# A minibinder against a Saccharopolyspora type VII secretion system-associated protein

The binder covers a surface of short strands and connecting loops on a type VII secretion system-associated protein from Saccharopolyspora. Leucine, isoleucine and valine side chains make much of this surface hydrophobic, with charged and polar groups around its rim. In the 65-residue starting design, the first helix lies across the surface, flanked by the N-terminal loop and a strand near the C-terminus. All structures and effects on binding described here are computed predictions, with no laboratory measurement behind them.

Target sequence: MRAQARQQPGSKIIVIDPEFDQGQQVPGWGIRGGYPVTANGDIDSDGWHPNPNYRPGPRTLGWPLPDNAVERALELVAAGYAPPRVLHSALASAELHALTDEAGAVIVLGGQNDEPLLACYTSTNRTPDTVRTTALPVQFIAQQAANLDAIVLNPDRTPSLAIRVSDLVGDDREGRKS

Starting design: MIAIDEPFREFIRLLLEFLREMREAGGSSKDRKKLEAELKRMLLSLARRNAGGDRFRIRIYFVAR

A model of the two together, with the target as the first chain:
Amino acid sequence: MRAQARQQPGSKIIVIDPEFDQGQQVPGWGIRGGYPVTANGDIDSDGWHPNPNYRPGPRTLGWPLPDNAVERALELVAAGYAPPRVLHSALASAELHALTDEAGAVIVLGGQNDEPLLACYTSTNRTPDTVRTTALPVQFIAQQAANLDAIVLNPDRTPSLAIRVSDLVGDDREGRKS
Amino acid sequence: MIAIDEPFREFIRLLLEFLREMREAGGSSKDRKKLEAELKRMLLSLARRNAGGDRFRIRIYFVAR
């Protein structure tokens, strides 16, 4: 991974995560660490000072490049670089590839606490070659599959996240079950 | 948020392998109930072997297309 450095004699070179550009204000968790600069203006490569609060971004983690806007949002949320609402927004107009049996019937699982789950993939590249899927609009999942509690995105891949269906429509579906 | 932990990932890996085997065996729509019953038995057996006992309950809803 390449880091952007600011060169000043007798100062420090701050190394940032590749998600940020040089000159951009970088949050503290986006700073990987720093090197001192000698009086001659040379970088002291043996003087690395890591930042213990650093959160590695998706490229530093070596995650696959995203194929679409949903996957971009997924990786940013999973790495702690964006709040969950970024992924919810990307999902609003998307389709997901839900697992099916050989006849094309959608498989719904019982998750932790016995809540119905739908396992989905964000693109054909994430979908295992050995199984069948069907494309479902997220709006259909959120509105017409009222018994689902959550969607698990890319469950056997990295990154992966589970999202409550109630968060996709803005409804408080937990309150309706009382 | 629902936690995706290693027991859940192992459950998914076994499910995907089961689905692959059913596909390679050449199932028809008339075999759907047999496949559903086998999947339920296998997933229930897996859930009993995982820590926590009943963390993964089998709720398999097949929606016809």

Each mutant changes a single binder residue in the best design so far, which is initially the starting design.

## The binder's C-terminal loops and two helices

R65L appears, in the model, to be neutral for binding and is not retained. At the binder's C-terminus, R65 lies against target G104 and hydrogen-bonds to T134, whereas the leucine packs on target V106 and F140. Binder L19 also gains a contact with target L99, while binder F8 loses one with L117. These exchanges seem to balance.

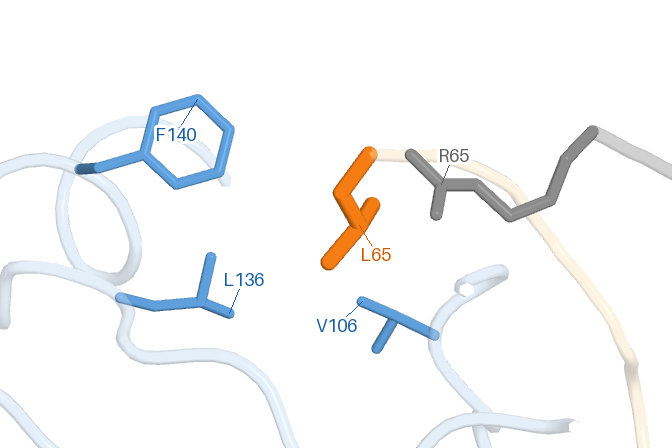
R65L beside target V106, L136 and F140, with the old side chain in gray, the new in orange and target residues in blue. In every panel, a dashed line is a polar contact in that particular model; the text goes by what most predictions agree on, which may be fewer bonds.

Swapped into the starting design, F56K is predicted to impair binding and is discarded. F56, in the loop preceding the binder's strand, has no steady target contact here, and the lysine mutant cannot be placed on the target with confidence. No lost contact explains this, although the aromatic ring may help shape the loop.

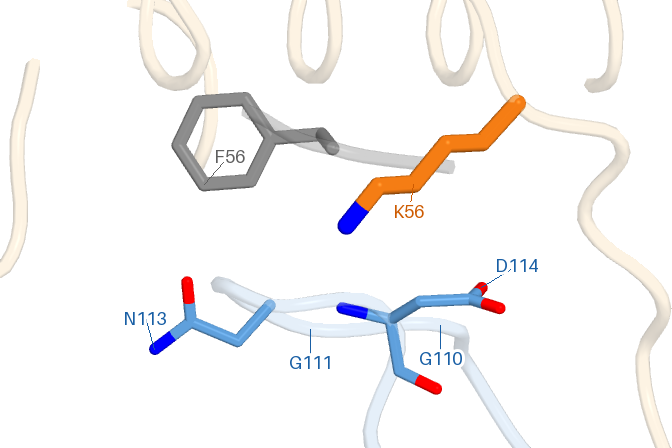
F56K overlaid on the earlier pose, near target G110, G111, N113 and D114.

The R9E mutant is expected to bind far less tightly than the starting design and is dropped. From the first helix, R9 hydrogen-bonds to the backbone of target R157; with glutamate, the model finds no reliable binding arrangement. A carboxylate cannot donate a hydrogen bond to a backbone carbonyl, and it may also be repelled by nearby target D156.

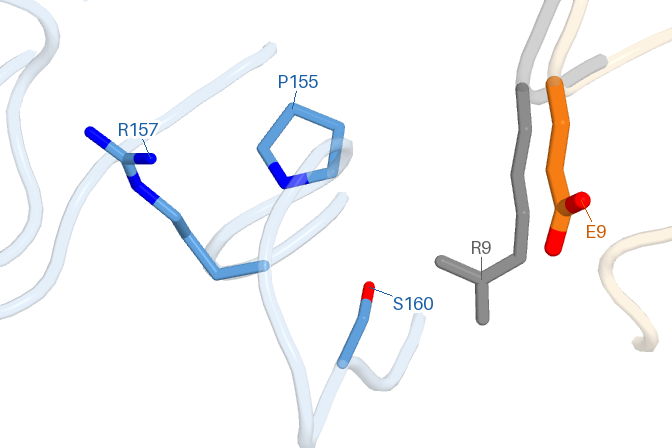
R9E with target P155, R157 and S160.

Judged against the starting design, the predicted hold of R32H is neither firmer nor looser, so arginine stays. R32, in the second helix, only grazes target D101, A103 and A105. Histidine hydrogen-bonds to D101 and packs on A103, while the binder's strand region gains some contacts and loses others, including those of F62 with target D101 and I107. The new hydrogen bond brings no evident net benefit.

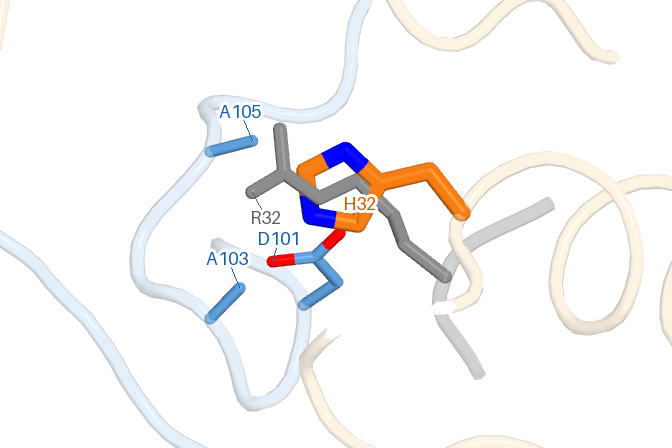
R32H with target D101, A103 and A105.

## The N-terminus and the hydrophobic centre

For M1N, the predicted effect on binding is favorable, and this mutant becomes the best design so far. The N-terminal methionine only brushes target L161 and A162, whereas asparagine hydrogen-bonds to target R164. Contacts along the first helix also shift, with binder R9 gaining a hydrogen bond to target S160. A polar side chain plausibly suits this charged rim better than methionine.

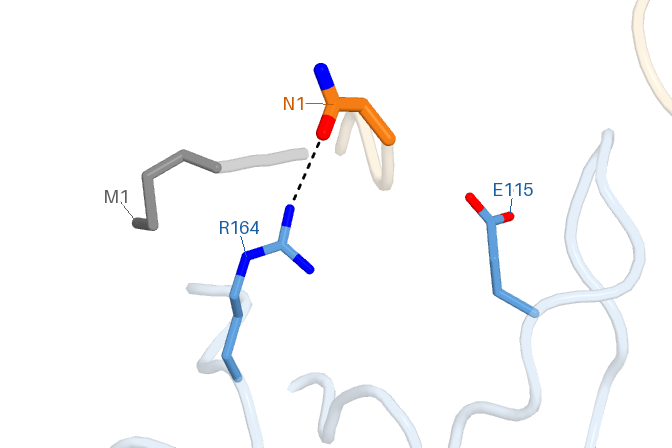
M1N with target E115 and R164, the old binder overlaid on the new pose.

N1R appears to leave predicted binding unchanged, and asparagine is kept. Arginine replaces the hydrogen bond to target R164 with a salt bridge to target E115, but also packs against the like-charged R164. Binder R23 adds backbone-directed hydrogen bonds to target D129 and V131. Attraction and repulsion may offset each other, leaving both polar residues similarly suitable.

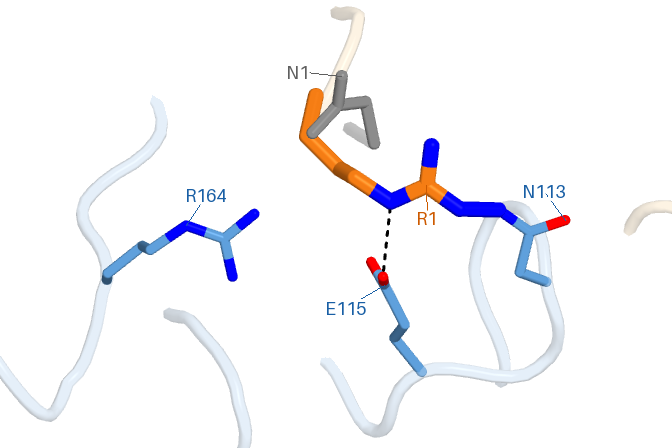
N1R with target N113, E115 and R164.

Introduced into the best design so far, F8I severely impairs modelled binding and is rejected. F8 projects from the first helix onto target V152 and P155, and the isoleucine mutant has no dependable pose. Hydrophobicity alone seems insufficient: the shorter, branched side chain probably cannot fill the space the ring occupies.

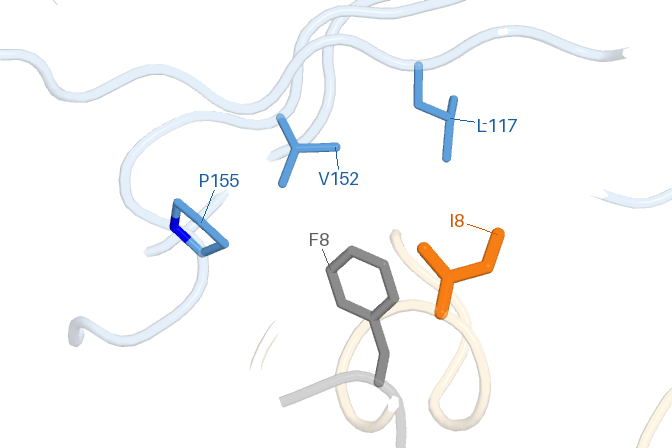
F8I with target L117, V152 and P155.

The I60G mutant is predicted to bind more tightly than the best design so far and takes its place. I60, in the binder's strand, scarcely reaches target I107 and V108, while glycine forms a backbone-to-backbone hydrogen bond with V108. Among other shifts, binder Y61 leaves V108 and binder F56 settles on target G111. Glycine usually disfavors strands, but here removing the side chain may let the two backbones approach and pair.

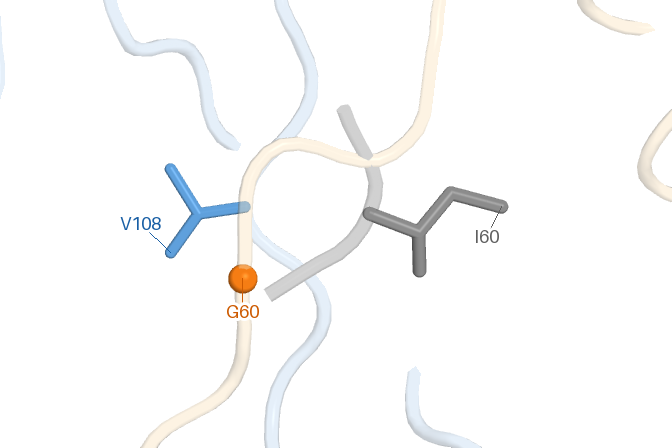
I60G with target V108, the old binder overlaid on the new pose.

## The strand and the two ends of the chain

Against the best design so far, now carrying M1N and I60G, R59V has a predicted hold that is neither firmer nor looser, and it is set aside. R59 lies along target V108, L109 and G110, reaches P116 and forms a salt bridge with D114. Valine loses the D114 and P116 contacts but keeps the remaining packing and the backbone hydrogen bond to V108. This salt bridge therefore seems dispensable, at least with a strand-favoring replacement.

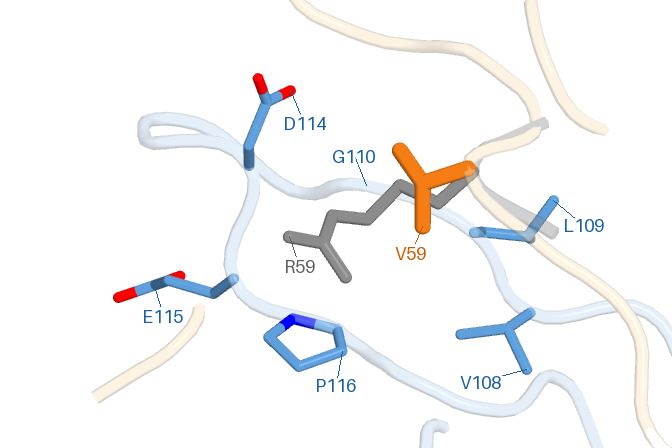
R59V with target V108, L109, G110, D114, E115 and P116.

The computed effect of R65K is neutral, and the mutation is not adopted. In the current pose, neither arginine nor lysine at the C-terminus keeps steady contact with the target. Together with the leucine mutant, this suggests a tolerant position.

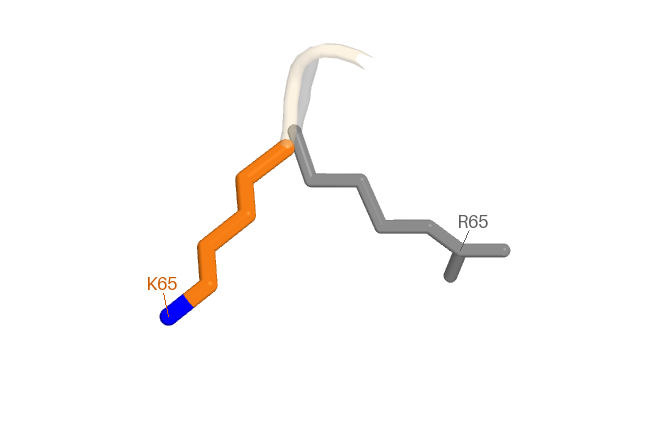
R65K, with no target residue close enough to be drawn.

I2S appears to boost predicted binding greatly and is carried forward. In the current N-terminal loop, I2 makes only marginal contact with target A162; serine forms a backbone-to-backbone hydrogen bond with it. Binder N1 now packs on target P84, and binder D54 replaces R55 against target Q112. Since the new bond involves the main chain, the likely advantage is that a smaller residue lets the loop lie against the target's strand.

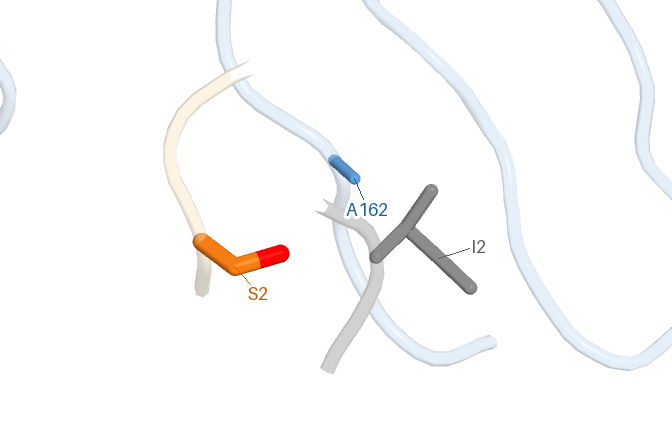
I2S with target A162, the old binder overlaid on the new pose.

Placed in the best design so far, R57E is predicted to weaken binding and is not kept. R57, in the binder's strand, pairs its backbone with target G110 and forms a salt bridge with target D114. Glutamate preserves the backbone bond but brings a negative charge next to D114. Loss of the salt bridge is a likely cause, and repulsion may contribute.

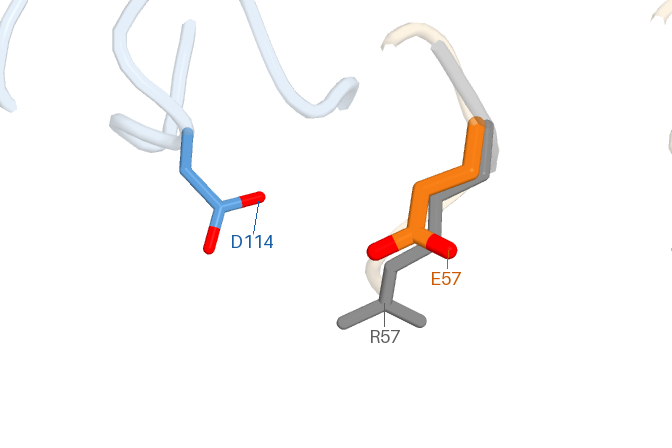
R57E with target D114.

The G60D mutant should, by prediction, bind less tightly than the best design so far, so glycine remains. Aspartate retains the backbone hydrogen bond to target V108 and adds side-chain packing against it. A carboxylate is a poor partner for valine, and since isoleucine also fares worse than glycine, there may be little room for a side chain here.

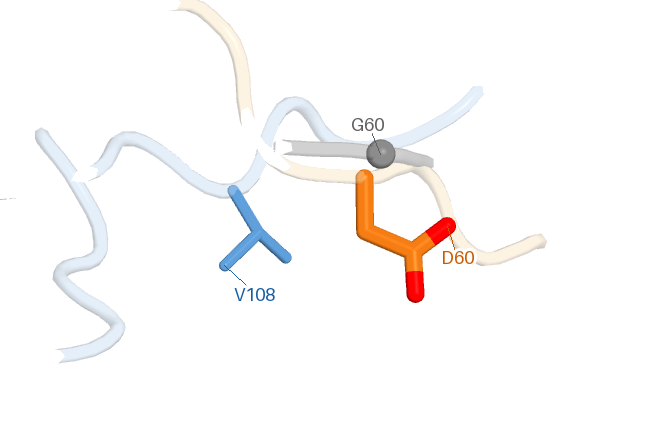
G60D with target V108.

## The loop before the strand and the polar rim

Compared with the best design so far, D54A has much the same predicted hold and is not taken up. Aspartate and alanine both pack on target Q112 from the loop before the strand, suggesting that this contact does not need the negative charge.

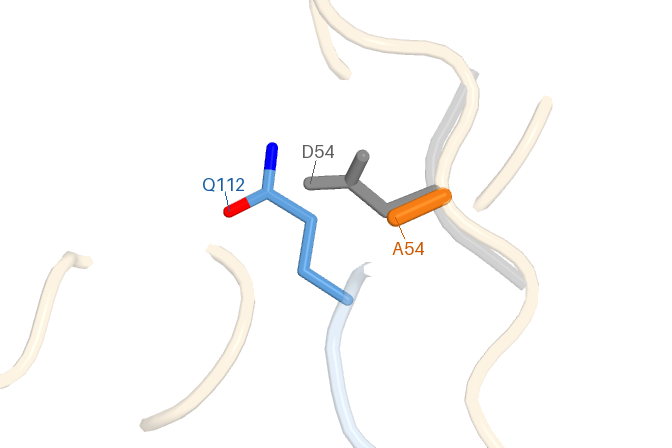
D54A with target Q112.

For R9K, the modelled effect on binding is unfavorable, and arginine is retained. Both side chains hydrogen-bond to target S160 and to the backbones of P155 and R157. Only the contact between binder D54 and target Q112 disappears, so the local contacts do not explain the decline. Arginine's broad guanidinium group may bridge these acceptors with better geometry than lysine's single amine.

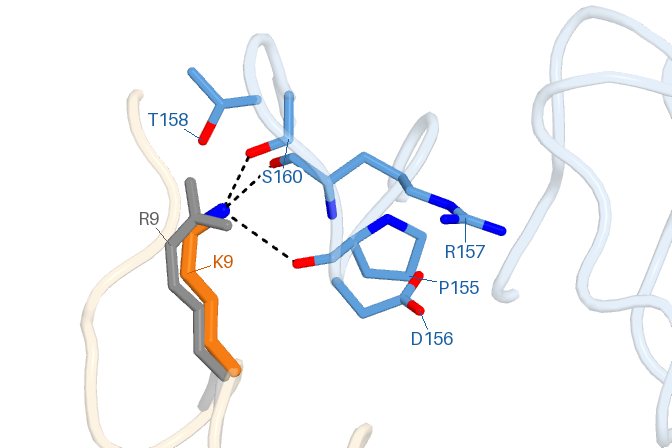
R9K with target P155, D156, R157, T158 and S160.

R59K appears neutral for predicted binding, leaving the best design so far unchanged. Lysine reproduces arginine's contacts, including the backbone bond to target V108 and the salt bridge with D114. Because valine is tolerated too, the shared backbone pairing and packing probably matter more than the charge.

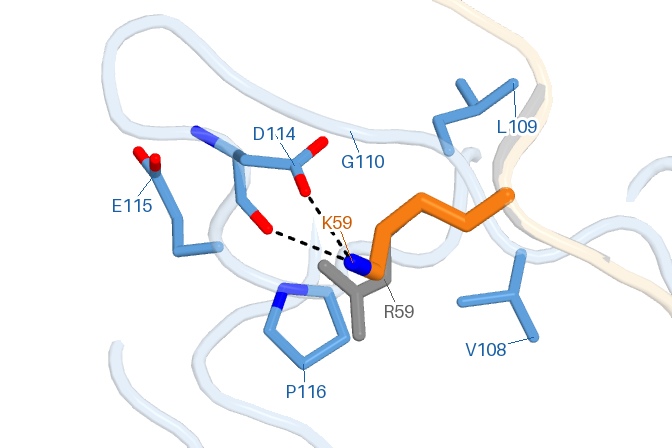
R59K with target V108, L109, G110, D114, E115 and P116.

Swapped into the best design so far, R57A greatly impairs predicted binding and is discarded. Alanine keeps the backbone bond to target G110 but loses the salt bridge with D114. As with glutamate, this points to a role for that bridge. The contacts do not explain why alanine fares worse than a reversed charge, though a longer side chain may help support the strand.

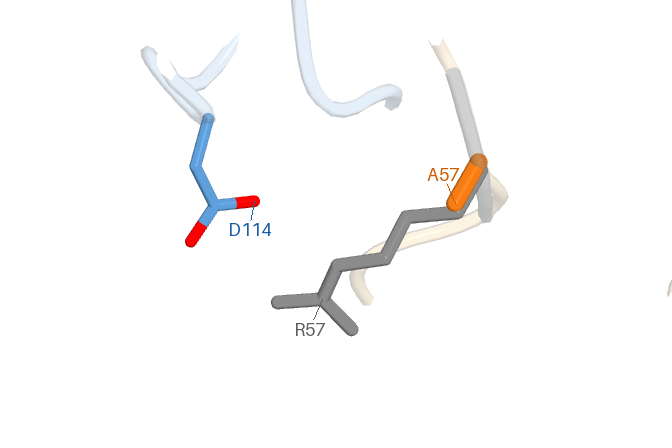
R57A with target D114.

The F56Y mutant is expected to bind far less tightly than the best design so far and is dropped. Both rings pack on target G111 and Q112, although binder D54 loses its contact with Q112. These contacts hardly account for so large a penalty. Given the earlier lysine result, the position may tolerate polar groups poorly.

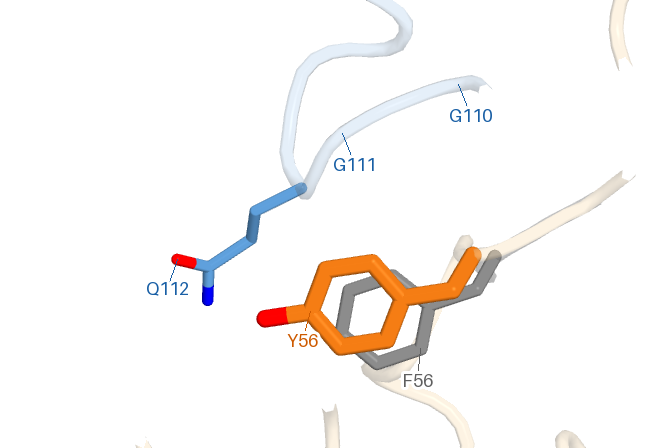
F56Y with target G110, G111 and Q112.

## The complete interface

The best design overall carries M1N, I2S and I60G. It is predicted to bind far better than the starting design, with a confidently modelled interface.

Final design: NSAIDEPFREFIRLLLEFLREMREAGGSSKDRKKLEAELKRMLLSLARRNAGGDRFRIRGYFVAR

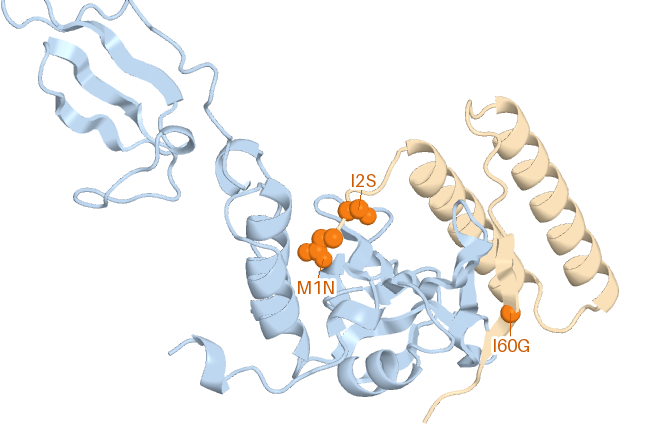
The final complex, with the target in pale blue, the binder in pale orange and side chains that differ from the start as orange spheres.

The predictions favor backbone pairing on both sides of a hydrophobic helix. On one side, binder S2 pairs with target A162, and a polar residue suits binder position 1, where asparagine finally hydrogen-bonds to target H88. On the other, binder R57, R59, G60 and F62 pair with the target strand spanning V106 to G110. Serine at position 2 and glycine at position 60 are both preferred to isoleucine, apparently because they let the backbones meet.

Between these edges, binder F8 covers target L117 and V152, and an aromatic ring is favored over isoleucine. Binder I4, F11, I12, L15, L16, L19, Y61 and F62 supply further packing, on a surface that includes target L99, I107, L109, V131 and F140, though none is tested by mutation. At the rim, the predictions favor arginine at binder position 9 for the target's P155–S160 loop, arginine at 57 for target D114, and phenylalanine at 56 against target G111 and Q112.

Binder positions 32, 54, 59 and 65 tolerate the replacements tried. The predictions argue against acidic residues at 9, 57 and 60, lysine or tyrosine at 56, and alanine at 57, and they disfavor even the conservative exchange of arginine for lysine at position 9.